# Supplementary Note: Stepwise substitutions in a minibinder against large ribosomal subunit protein bL17

The target is large ribosomal subunit protein bL17 from the Terrabacteria group.

Target sequence: MPFSKLGRNKSQRRALLRTLMTDLIVNEQIITTESKAKELQRLADKMITLAKKGTLHTRRQAARHLFDEKINEETTVLQKLFQKLASQYLNCQGGYTRVIKTVPRRGDAAPMAIIAFA

Starting binder sequence: SEKIREMLVKLINKMLRIMNKIYPKVEKQPEKKRDTFLNLAVQLYELLDKVKKVKGTDKDQKKELKKLYKEFKAFLKEFKKAMQ

Backbone model:
Amino acid sequence: MPFSKLGRNKSQRRALLRTLMTDLIVNEQIITTESKAKELQRLADKMITLAKKGTLHTRRQAARHLFDEKINEETTVLQKLFQKLASQYLNCQGGYTRVIKTVPRRGDAAPMAIIAFA
Amino acid sequence: SEKIREMLVKLINKMLRIMNKIYPKVEKQPEKKRDTFLNLAVQLYELLDKVKKVKGTDKDQKKELKKLYKEFKAFLKEFKKAMQ
């Protein structure tokens, strides 16, 4: 069984979603395809739910779905998720993002959307 | 081949990250500039999809990937001009 084949497929799928999730946390809104925005919306709901619980275990779980890059000298992506974003949604039960369809001017493009924290 | 495809996917993804980093500022710009940016984002996502879907013999794949790389370079020039 090819060792690199199994690792490559998992890494490729996770890398795409991890990058999008990271950028969503950093920029609080991003542009992507509609299908990826819907997939990311489900992941973002999970991420906020984990962050609201705020335990070491949920922090480790959340870290699996993002790249914990520095946003600035004092704040990382994971810190922003657990400190800022989670506090904004303490009284909400789901629905932490909105997906807004955008129509390309050319009319022949794949369906695109903006995903943002609500 | 696979090496050319991987390189091009990396370059396009890096550009997508850049576009998503500046989008919040662009979203506040006049509608014409915002719409131009959104159309460019659509073009870049379409290009990424084309790169991922290239099939055929190794020779056919290399030819198509080189064409798509030229399209990516043209995109970068168009993006720079539009965002001046």
């Amino acid at each position: 069984m090819p060792f690199s084949k199994l690792g490559r497929n998992k890494s490729q799928r996770r890398a795409l979603l991890r990058t999008l999730m990271t950028d969503l946390i950093v920029n609080e809104q991003i542009i992507t395809t509609e299908s990826k925005a819907k997939e990311l919306q489900r992941l973002a709901d999970k991420m906020i739910t984990l962050a609201k619980k705020g335990t070491l275990h949920t922090r480790r779980q959340a870290a699996r779905h993002l790249f914990d890059e520095k946003i600035n000298e004092e704040t990382t992506v994971l810190q922003k998720l657990f400190q800022k974003l989670a506090s904004q949604y303490l009284n909400c039960q789901g629905g932490y993002t909105r997906v807004i369809k955008t129509v390309p001017r050319r009319g022949d493009a794949a369906p695109m959307a903006i995903i943002a924290f609500a | 081949s696979e090496k050319i495809r991987e390189m091009l996917v990396k370059l396009i993804n890096k550009m997508l990250r850049i576009m998503n980093k500046i989008y919040p500022k662009v979203e506040k710009q006049p509608e014409k500039k915002r719409d131009t940016f959104l159309n460019l984002a659509v073009q870049l996502y379409e290009l990424l999809d084309k790169v991922k879907k290239v099939k055929g013999t190794d020779k056919d794949q290399k030819k198509e990937l080189k064409k798509l790389y030229k399209e990516f370079k043209a995109f970068l020039k168009e993006f720079k001009k539009a965002m001046q």

Every structure here, and every gain, loss or absence of change, is a computational estimate and not a measurement.

## Step 1: Asn20→Asp and Glu46→Asp

Together, Asn20→Asp in the binder's first helix and Glu46→Asp in its second are predicted to diminish binding relative to the starting design, which remains the current lead. The first substitution adds a negative charge; the second keeps the charge on a shorter side chain. Neither the starting design nor the variant has a modelled pose reliable enough to assign contacts, so the interface offers no explanation for the drop.

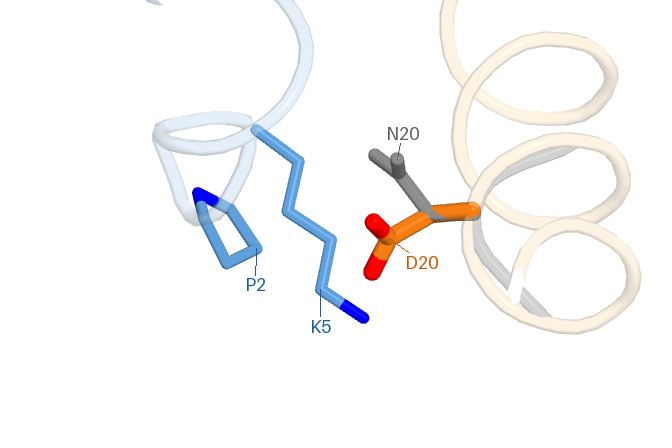
Close-up of Asn20→Asp, with the old side chain in gray, the new one in orange and target residues Pro2 and Lys5 in blue; the old binder is laid onto the new pose. Throughout, dashed lines are the polar contacts of just the one model drawn; the discussion ignores those that don't recur across predictions.

## Step 2: Tyr23→His and Phe37→Gln

The pair Tyr23→His, in helix 1, and Phe37→Gln, in helix 2, ranks lower than the starting design and is not carried forward. Both substitutions reduce hydrophobic character: histidine is a smaller, more polar ring than tyrosine, and glutamine has no ring at all. That loss may be what costs the variant, but with no dependable pose on either side, this rests on side-chain chemistry alone, and the two changes cannot be separated.

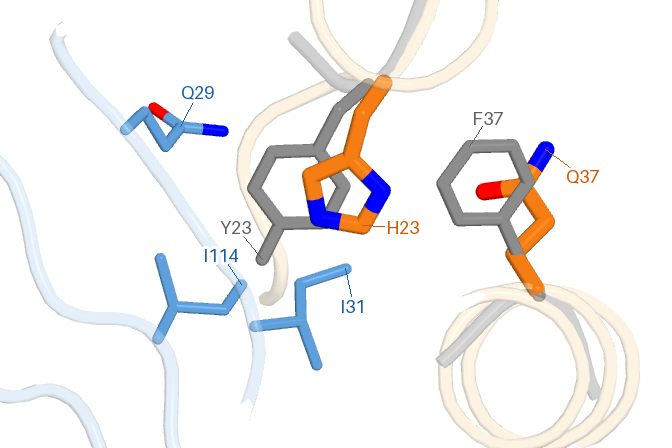
Close-up of Tyr23→His and Phe37→Gln near target residues Gln29, Ile31 and Ile114, with the old binder laid onto the new pose.

## Step 3: Asn20→Leu and Ala41→Glu

Asn20→Leu in helix 1, combined with Ala41→Glu in helix 2, is predicted to be damaging, and the starting design stays in the lead. Here position 20 loses its polar group to a greasy side chain, while position 41 exchanges a small, neutral residue for a larger, charged one. No contacts can be assigned with confidence before or after, so it stays open which change does the harm.

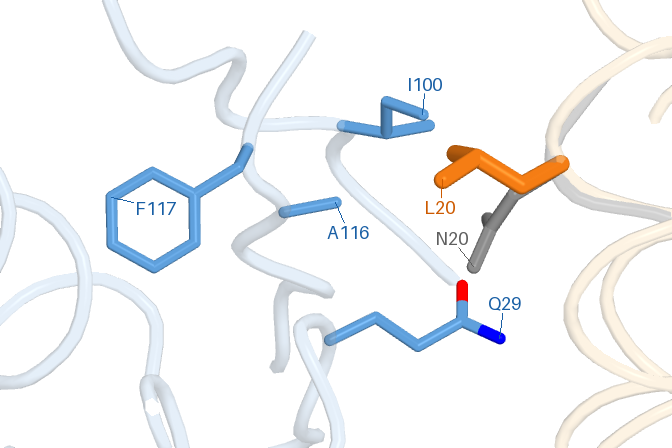
Close-up of Asn20→Leu with target residues Gln29, Ile100, Ala116 and Phe117, the old binder laid onto the new pose.

## Step 4: Tyr45→Val and Glu46→Leu

Two neighbors in helix 2 change at once, Tyr45→Val and Glu46→Leu, and the variant ranks below the starting design, which is retained. Valine removes an aromatic ring and its hydroxyl; leucine removes a negative charge. Either loss could plausibly matter, but the models are too uncertain to show what these residues touch, and the step does not divide the effect between them.

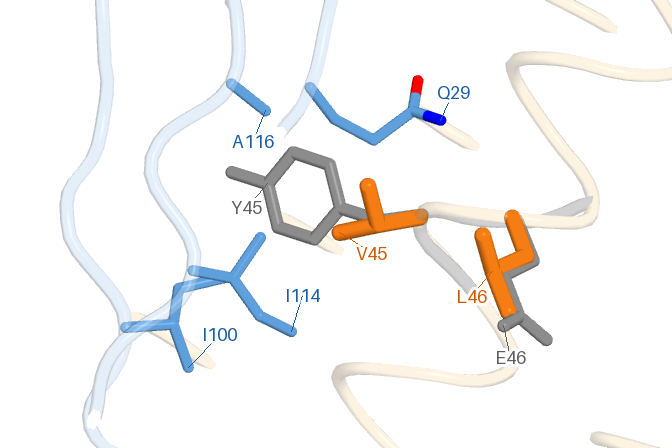
Close-up of Tyr45→Val and Glu46→Leu beside target residues Gln29, Ile100, Ile114 and Ala116, with the old binder laid onto the new pose.

## Step 5: Asn20→Gln

Asn20→Gln, a single substitution in helix 1, is predicted to diminish binding, so asparagine is kept. Glutamine carries the same amide group on a longer side chain, which suggests that size as well as polarity counts at this position. Aspartate and leucine also rank lower here, though each was tested alongside a second change. Once more, no trustworthy contacts are available to test the idea.

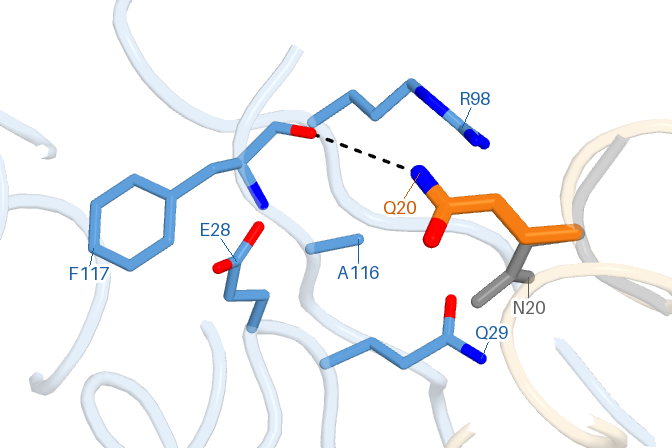
Close-up of Asn20→Gln near target residues Glu28, Gln29, Arg98, Ala116 and Phe117, with the old binder laid onto the new pose.

## Step 6: Lys52→Asp and Lys55→Glu

Lys52→Asp, late in helix 2, and Lys55→Glu, in the loop that follows, are together predicted to be advantageous, and both are carried forward in a new current lead. Contacts can now be assigned. Asp52 lies at the edge of the target's Arg8, Asn9 and Gln12, touching them only lightly, while Glu55 rests against the target's Lys5 and forms a salt bridge with it. Replacing positive charges with negative ones probably suits this basic stretch of the target, although the pair does not reveal which substitution matters more.

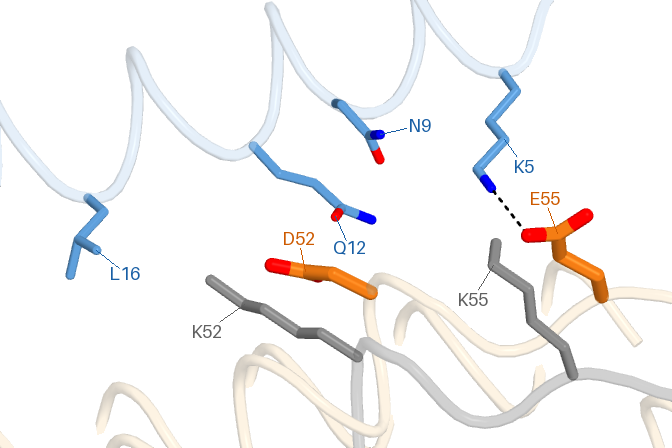
Close-up of Lys52→Asp and Lys55→Glu with target residues Lys5, Asn9, Gln12 and Leu16.

## Step 7: Glu46→Val

Glu46→Val, in helix 2, ranks lower than the current lead and is dropped. In the lead, Glu46 forms a salt bridge with the target's Arg106, in a loop; Val46 makes no lasting contact with the target. An uncharged side chain cannot replace that ionic pairing, which is a likely reason for the predicted decline.

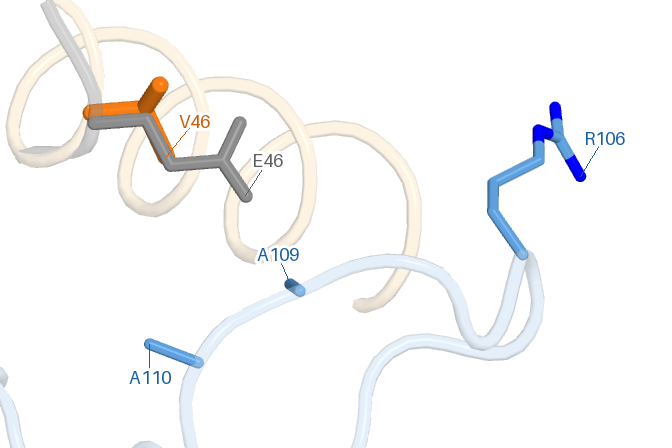
Close-up of Glu46→Val near target residues Arg106, Ala109 and Ala110.

## Step 8: Tyr23→Val and Val42→Phe

With Tyr23→Val in helix 1 and Val42→Phe in helix 2, the variant is predicted to bind less well than the current lead, which stands. Tyr23 had lain against the target's Gln29, Ile31 and Ile114, but Val23 reaches only Ile31. At position 42, valine's contacts with Pro104, Ala109 and Met112 give way to phenylalanine's with Ala110 and Met112. Elsewhere, Asn39 loses a hydrogen bond to the backbone of Arg105, and Glu46 its salt bridge with Arg106. The smaller, ringless side chain at position 23 may contribute, but the two substitutions are not resolved.

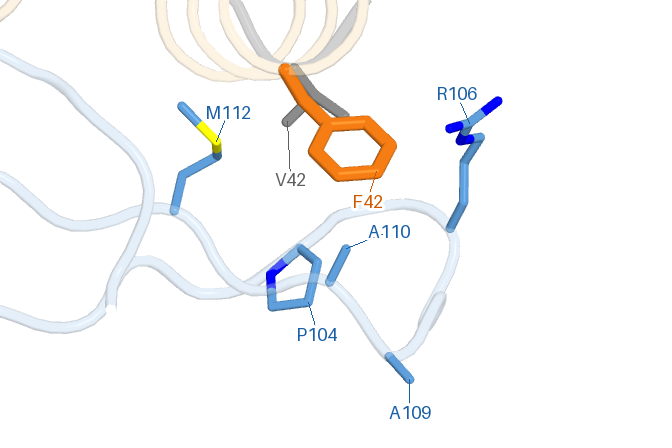
Close-up of Val42→Phe with target residues Pro104, Arg106, Ala109, Ala110 and Met112.

## Step 9: Glu55→Gln

Glu55→Gln, in the loop after helix 2, is predicted to be tolerated, with a rank about equal to the current lead's; glutamate is kept. This is despite a visible loss: Glu55 contacts and pairs ionically with the target's Lys5, whereas the neutral Gln55 has no stable contact. The salt bridge therefore appears to add little to predicted binding, perhaps because it involves a single pair of charges at the edge of the interface.

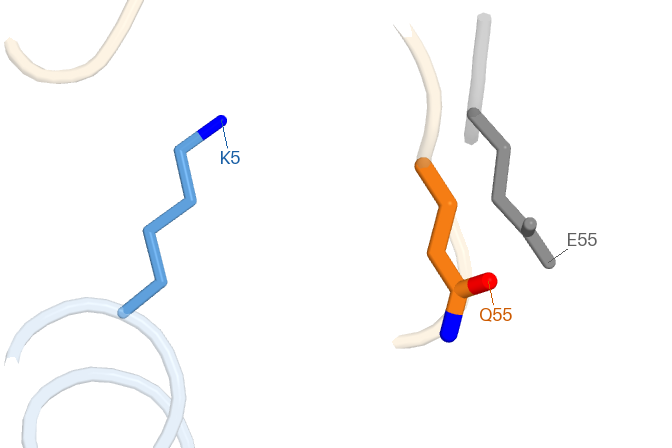
Close-up of Glu55→Gln beside target residue Lys5.

## Step 10: Asn13→Leu

Asn13→Leu, in helix 1, is predicted to boost binding by a large margin, and it joins the current lead. Asn13 had only a marginal contact with the target's Leu16; Leu13 nestles against both Ala15 and Leu16. A nonpolar side chain matches these nonpolar neighbors far better than an amide does, which probably explains much of the gain. Tyr45 also comes to rest on Leu16 and Asp52 on Gln12, while Asn39 gives up its hydrogen bond to the backbone of Arg105.

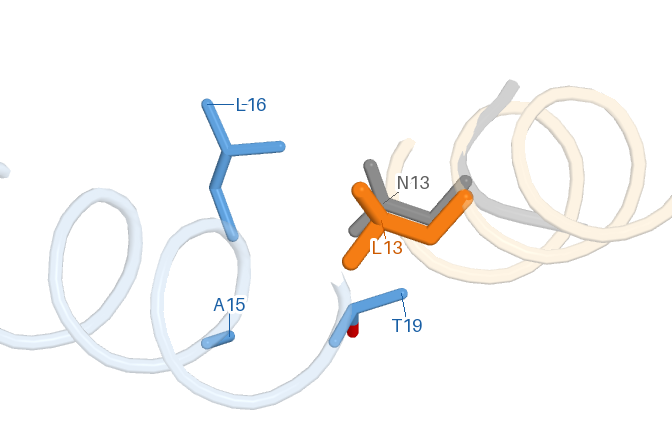
Close-up of Asn13→Leu with target residues Ala15, Leu16 and Thr19.

## Step 11: Arg17→Met and Tyr23→Arg

Arg17→Met and Tyr23→Arg, both in helix 1, are together predicted to be severely damaging, and the current lead is unchanged. In the lead, Arg17 lies on the target's Thr19 and Asp23 and forms salt bridges with Asp23 and Glu69, while Tyr23 covers Ile31 and Ile114. The variant has no reliable pose, so its own contacts are unknown. Methionine cannot pair with the two acidic residues, and arginine places a charge where an aromatic ring had met isoleucines; either could be responsible.

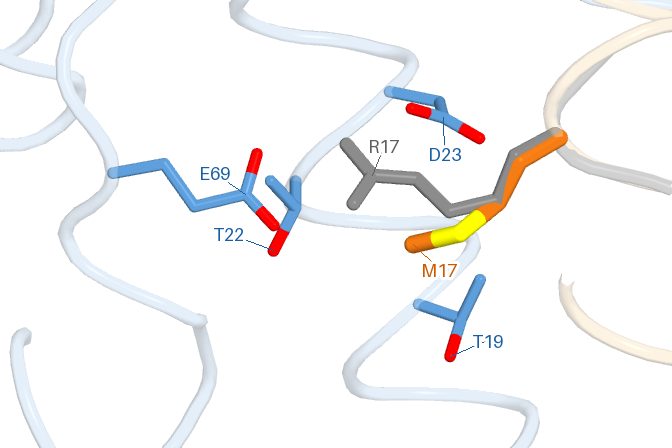
Close-up of Arg17→Met near target residues Thr19, Thr22, Asp23 and Glu69, with the variant laid onto the earlier design's pose.

## Step 12: Glu31→Gly and Glu55→Pro

Glu31→Gly, in helix 2, and Glu55→Pro, in the following loop, leave the predicted rank essentially where it was, and neither is adopted. Two salt bridges vanish, Glu31 with the target's Arg105 and Glu55 with Lys5, and neither new residue makes a stable contact. Glu27 also loses a hydrogen bond to Gln29 and Asp52 its contact with Gln12, though the binder's Arg5 now reaches Gln12. The near-neutral result suggests that these peripheral charges are not decisive, at least when removed together.

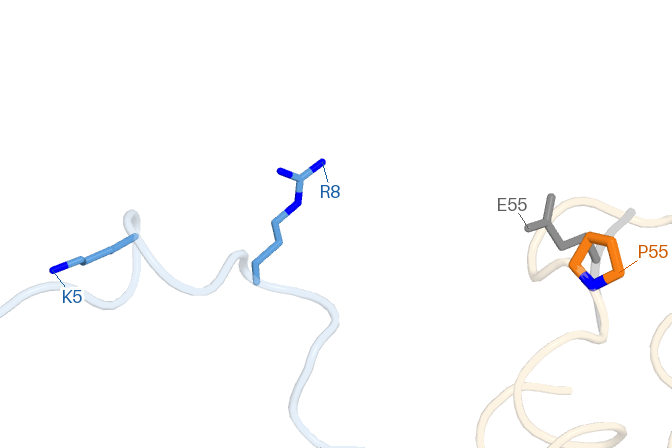
Close-up of Glu55→Pro with target residues Lys5 and Arg8.

## Step 13: Arg17→Asn and Glu46→Gln

The combination of Arg17→Asn in helix 1 and Glu46→Gln in helix 2 ranks far lower than the current lead, which is kept. Asn17 retains a hydrogen bond to the target's Asp23 but loses arginine's salt bridges with Asp23 and Glu69. Gln46 gives up the salt bridge with Arg106 and only grazes Ala109. Asn20 gains a hydrogen bond to Asp23, and Asp35 loses its contact with Arg105. The missing positive charge at position 17 is a plausible major cause, but the pairing leaves this unproven.

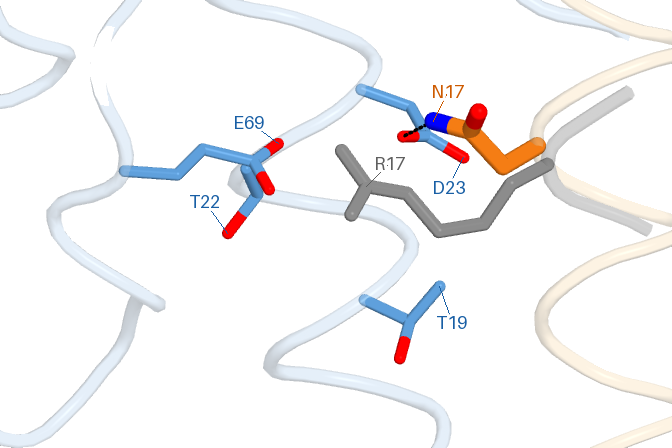
Close-up of Arg17→Asn beside target residues Thr19, Thr22, Asp23 and Glu69.

## Step 14: Asp58→Glu

Asp58→Glu, at the start of helix 3, is predicted to be neutral, and aspartate stays. Neither side chain has a stable contact with the target, and both carry the same negative charge. A conservative change away from the interface would be expected to alter little.

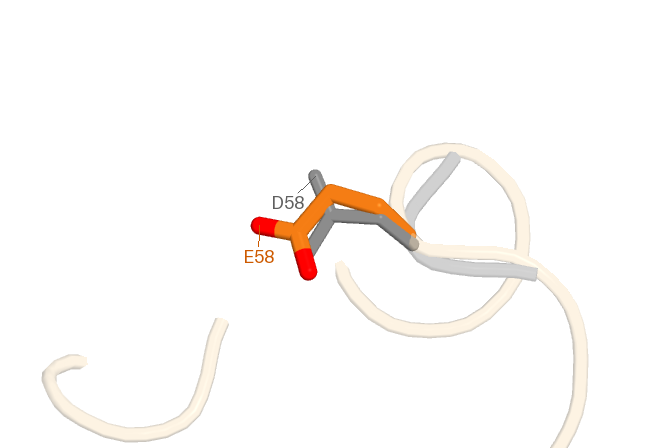
Close-up of Asp58→Glu, where no target residue is close enough to be drawn.

## Step 15: Tyr45→Phe

Tyr45→Phe, in helix 2, is predicted to be tolerated, ranking level with the current lead, which keeps its tyrosine. Both rings lie against the target's Leu16, Thr32, Thr33 and Met112; only the hydrogen bond from Tyr45 to Thr32 disappears. The aromatic ring thus seems to matter more here than the hydroxyl.

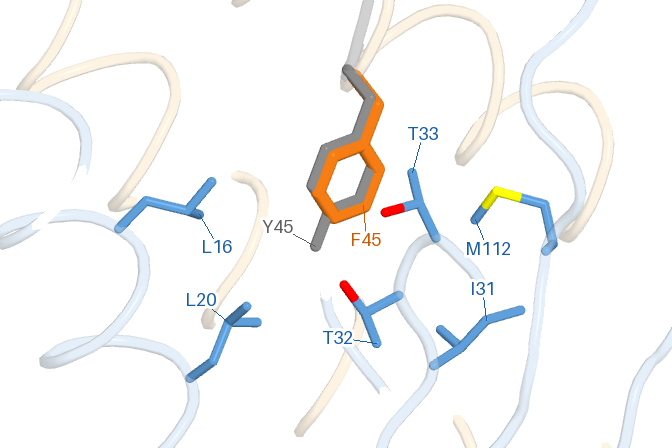
Close-up of Tyr45→Phe with target residues Leu16, Leu20, Ile31, Thr32, Thr33 and Met112.

## Step 16: Tyr23→Val and Tyr45→Leu

Replacing two tyrosines at once, Tyr23→Val in helix 1 and Tyr45→Leu in helix 2, is predicted to be highly damaging, and both tyrosines are retained. In the lead they cover separate patches: Tyr23 meets the target's Ile31 and Ile114, and Tyr45 meets Leu16, Thr32, Thr33 and Met112. The variant's pose is too uncertain to read. Losing both aromatic rings is the likely problem, but the share due to each is unknown.

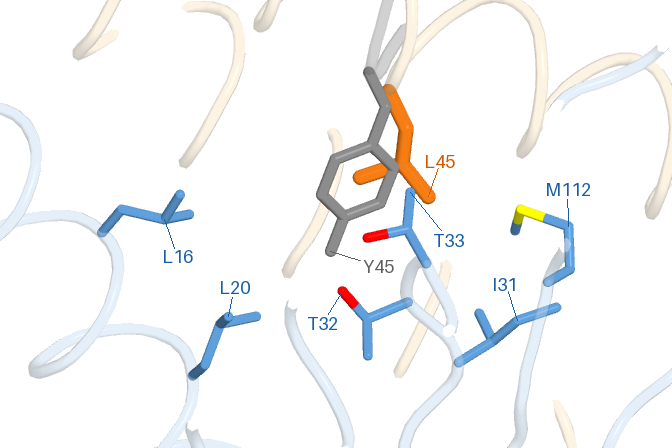
Close-up of Tyr45→Leu near target residues Leu16, Leu20, Ile31, Thr32, Thr33 and Met112.

## Step 17: Tyr45→His

Tyr45→His, in helix 2, is predicted to diminish binding, so the current lead does not change. His45 still touches the target's Thr32 and Thr33, but it loses Leu16 and Met112 along with the hydrogen bond to Thr32. Its smaller, more polar ring is probably a poorer partner for those two nonpolar residues.

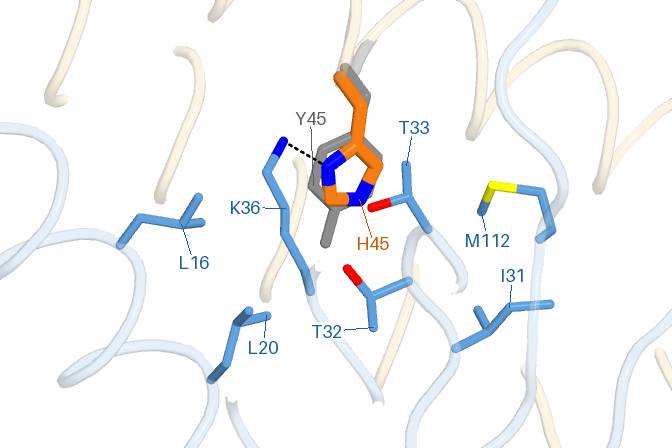
Close-up of Tyr45→His with target residues Leu16, Leu20, Ile31, Thr32, Thr33, Lys36 and Met112.

## Step 18: Lys21→Leu

Lys21→Leu, in helix 1, ranks lower than the current lead, and lysine is kept. Both side chains make only a slight contact with the target's Asn27. The one other recorded difference is that Tyr45 no longer rests on Leu16. These contacts do not clearly account for the decline.

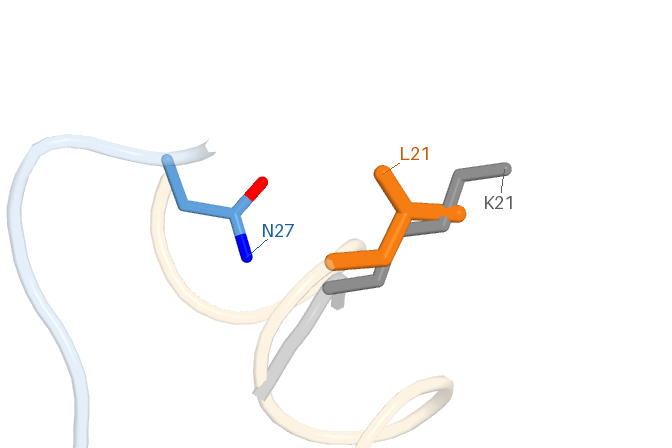
Close-up of Lys21→Leu beside target residue Asn27.

## Step 19: Arg5→Leu and Val42→Ala

Arg5→Leu, in helix 1, and Val42→Ala, in helix 2, are together predicted to be advantageous, and both enter the current lead. Arg5 had lain against the target's Arg8, placing like charges side by side; Leu5 keeps the contact without the repulsion, a plausible source of the gain. Ala42 retains Met112 but loses Ala109. Tyr23 gains Gln29 and Phe37 gains Ile31, whereas Tyr45 loses Leu16, Asp52 loses Gln12 and Glu46 loses its salt bridge with Arg106. The two substitutions are not tested apart.

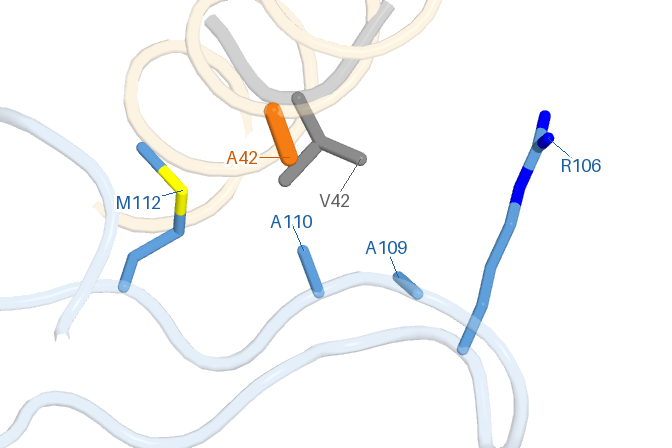
Close-up of Val42→Ala near target residues Arg106, Ala109, Ala110 and Met112.

## The best design

The best-ranked design is the one from Step 19. It carries Arg5→Leu, Asn13→Leu, Val42→Ala, Lys52→Asp and Lys55→Glu, and is predicted to be far better than the starting design, with a confidently modelled interface.

Final binder sequence: SEKILEMLVKLILKMLRIMNKIYPKVEKQPEKKRDTFLNLAAQLYELLDKVDKVEGTDKDQKKELKKLYKEFKAFLKEFKKAMQ

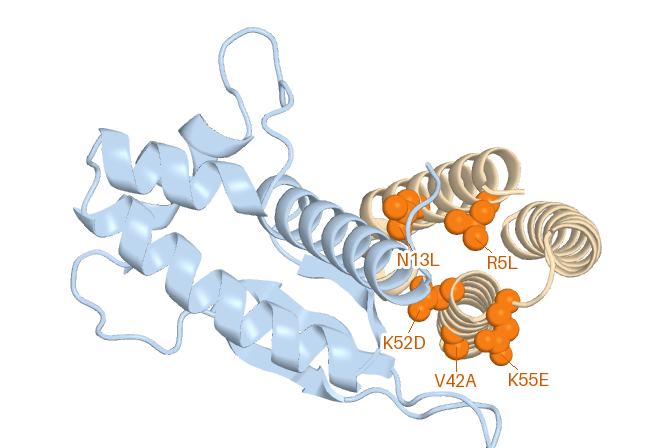
The whole final complex, with the target in pale blue, the binder in pale orange and the side chains that differ from the start as orange spheres.

## What this target wants from a binder

The predictions favor a nonpolar side chain at position 13, where leucine meets the target's Ala15 and Leu16; this is the clearest single gain. Position 45 calls for an aromatic ring: phenylalanine matches tyrosine, while histidine ranks lower. Tyrosine also looks preferable at position 23, against Ile31 and Ile114, although every replacement there was tested with another change.

Arginine at position 17 suits the acidic pair Asp23 and Glu69, and both variants lacking it fall far behind, again in company. Asparagine is favored at position 20, where in the final model it hydrogen-bonds to the backbone of Ile31; even glutamine ranks lower.

Near the target's Lys5 and Arg8, the predictions favor avoiding extra positive charge. The acidic residues at 52 and 55 arrive together with a gain, yet Glu55 itself appears dispensable. Leucine at 5 and alanine at 42 are supported only as a pair. Glutamate at 46 is preferable to valine, but its salt bridge with Arg106 is absent from the final model, so that bond is not essential. Overall, the predictions favor matching the nonpolar patches and the Asp23–Glu69 pair first, and treating salt bridges at the edge as secondary.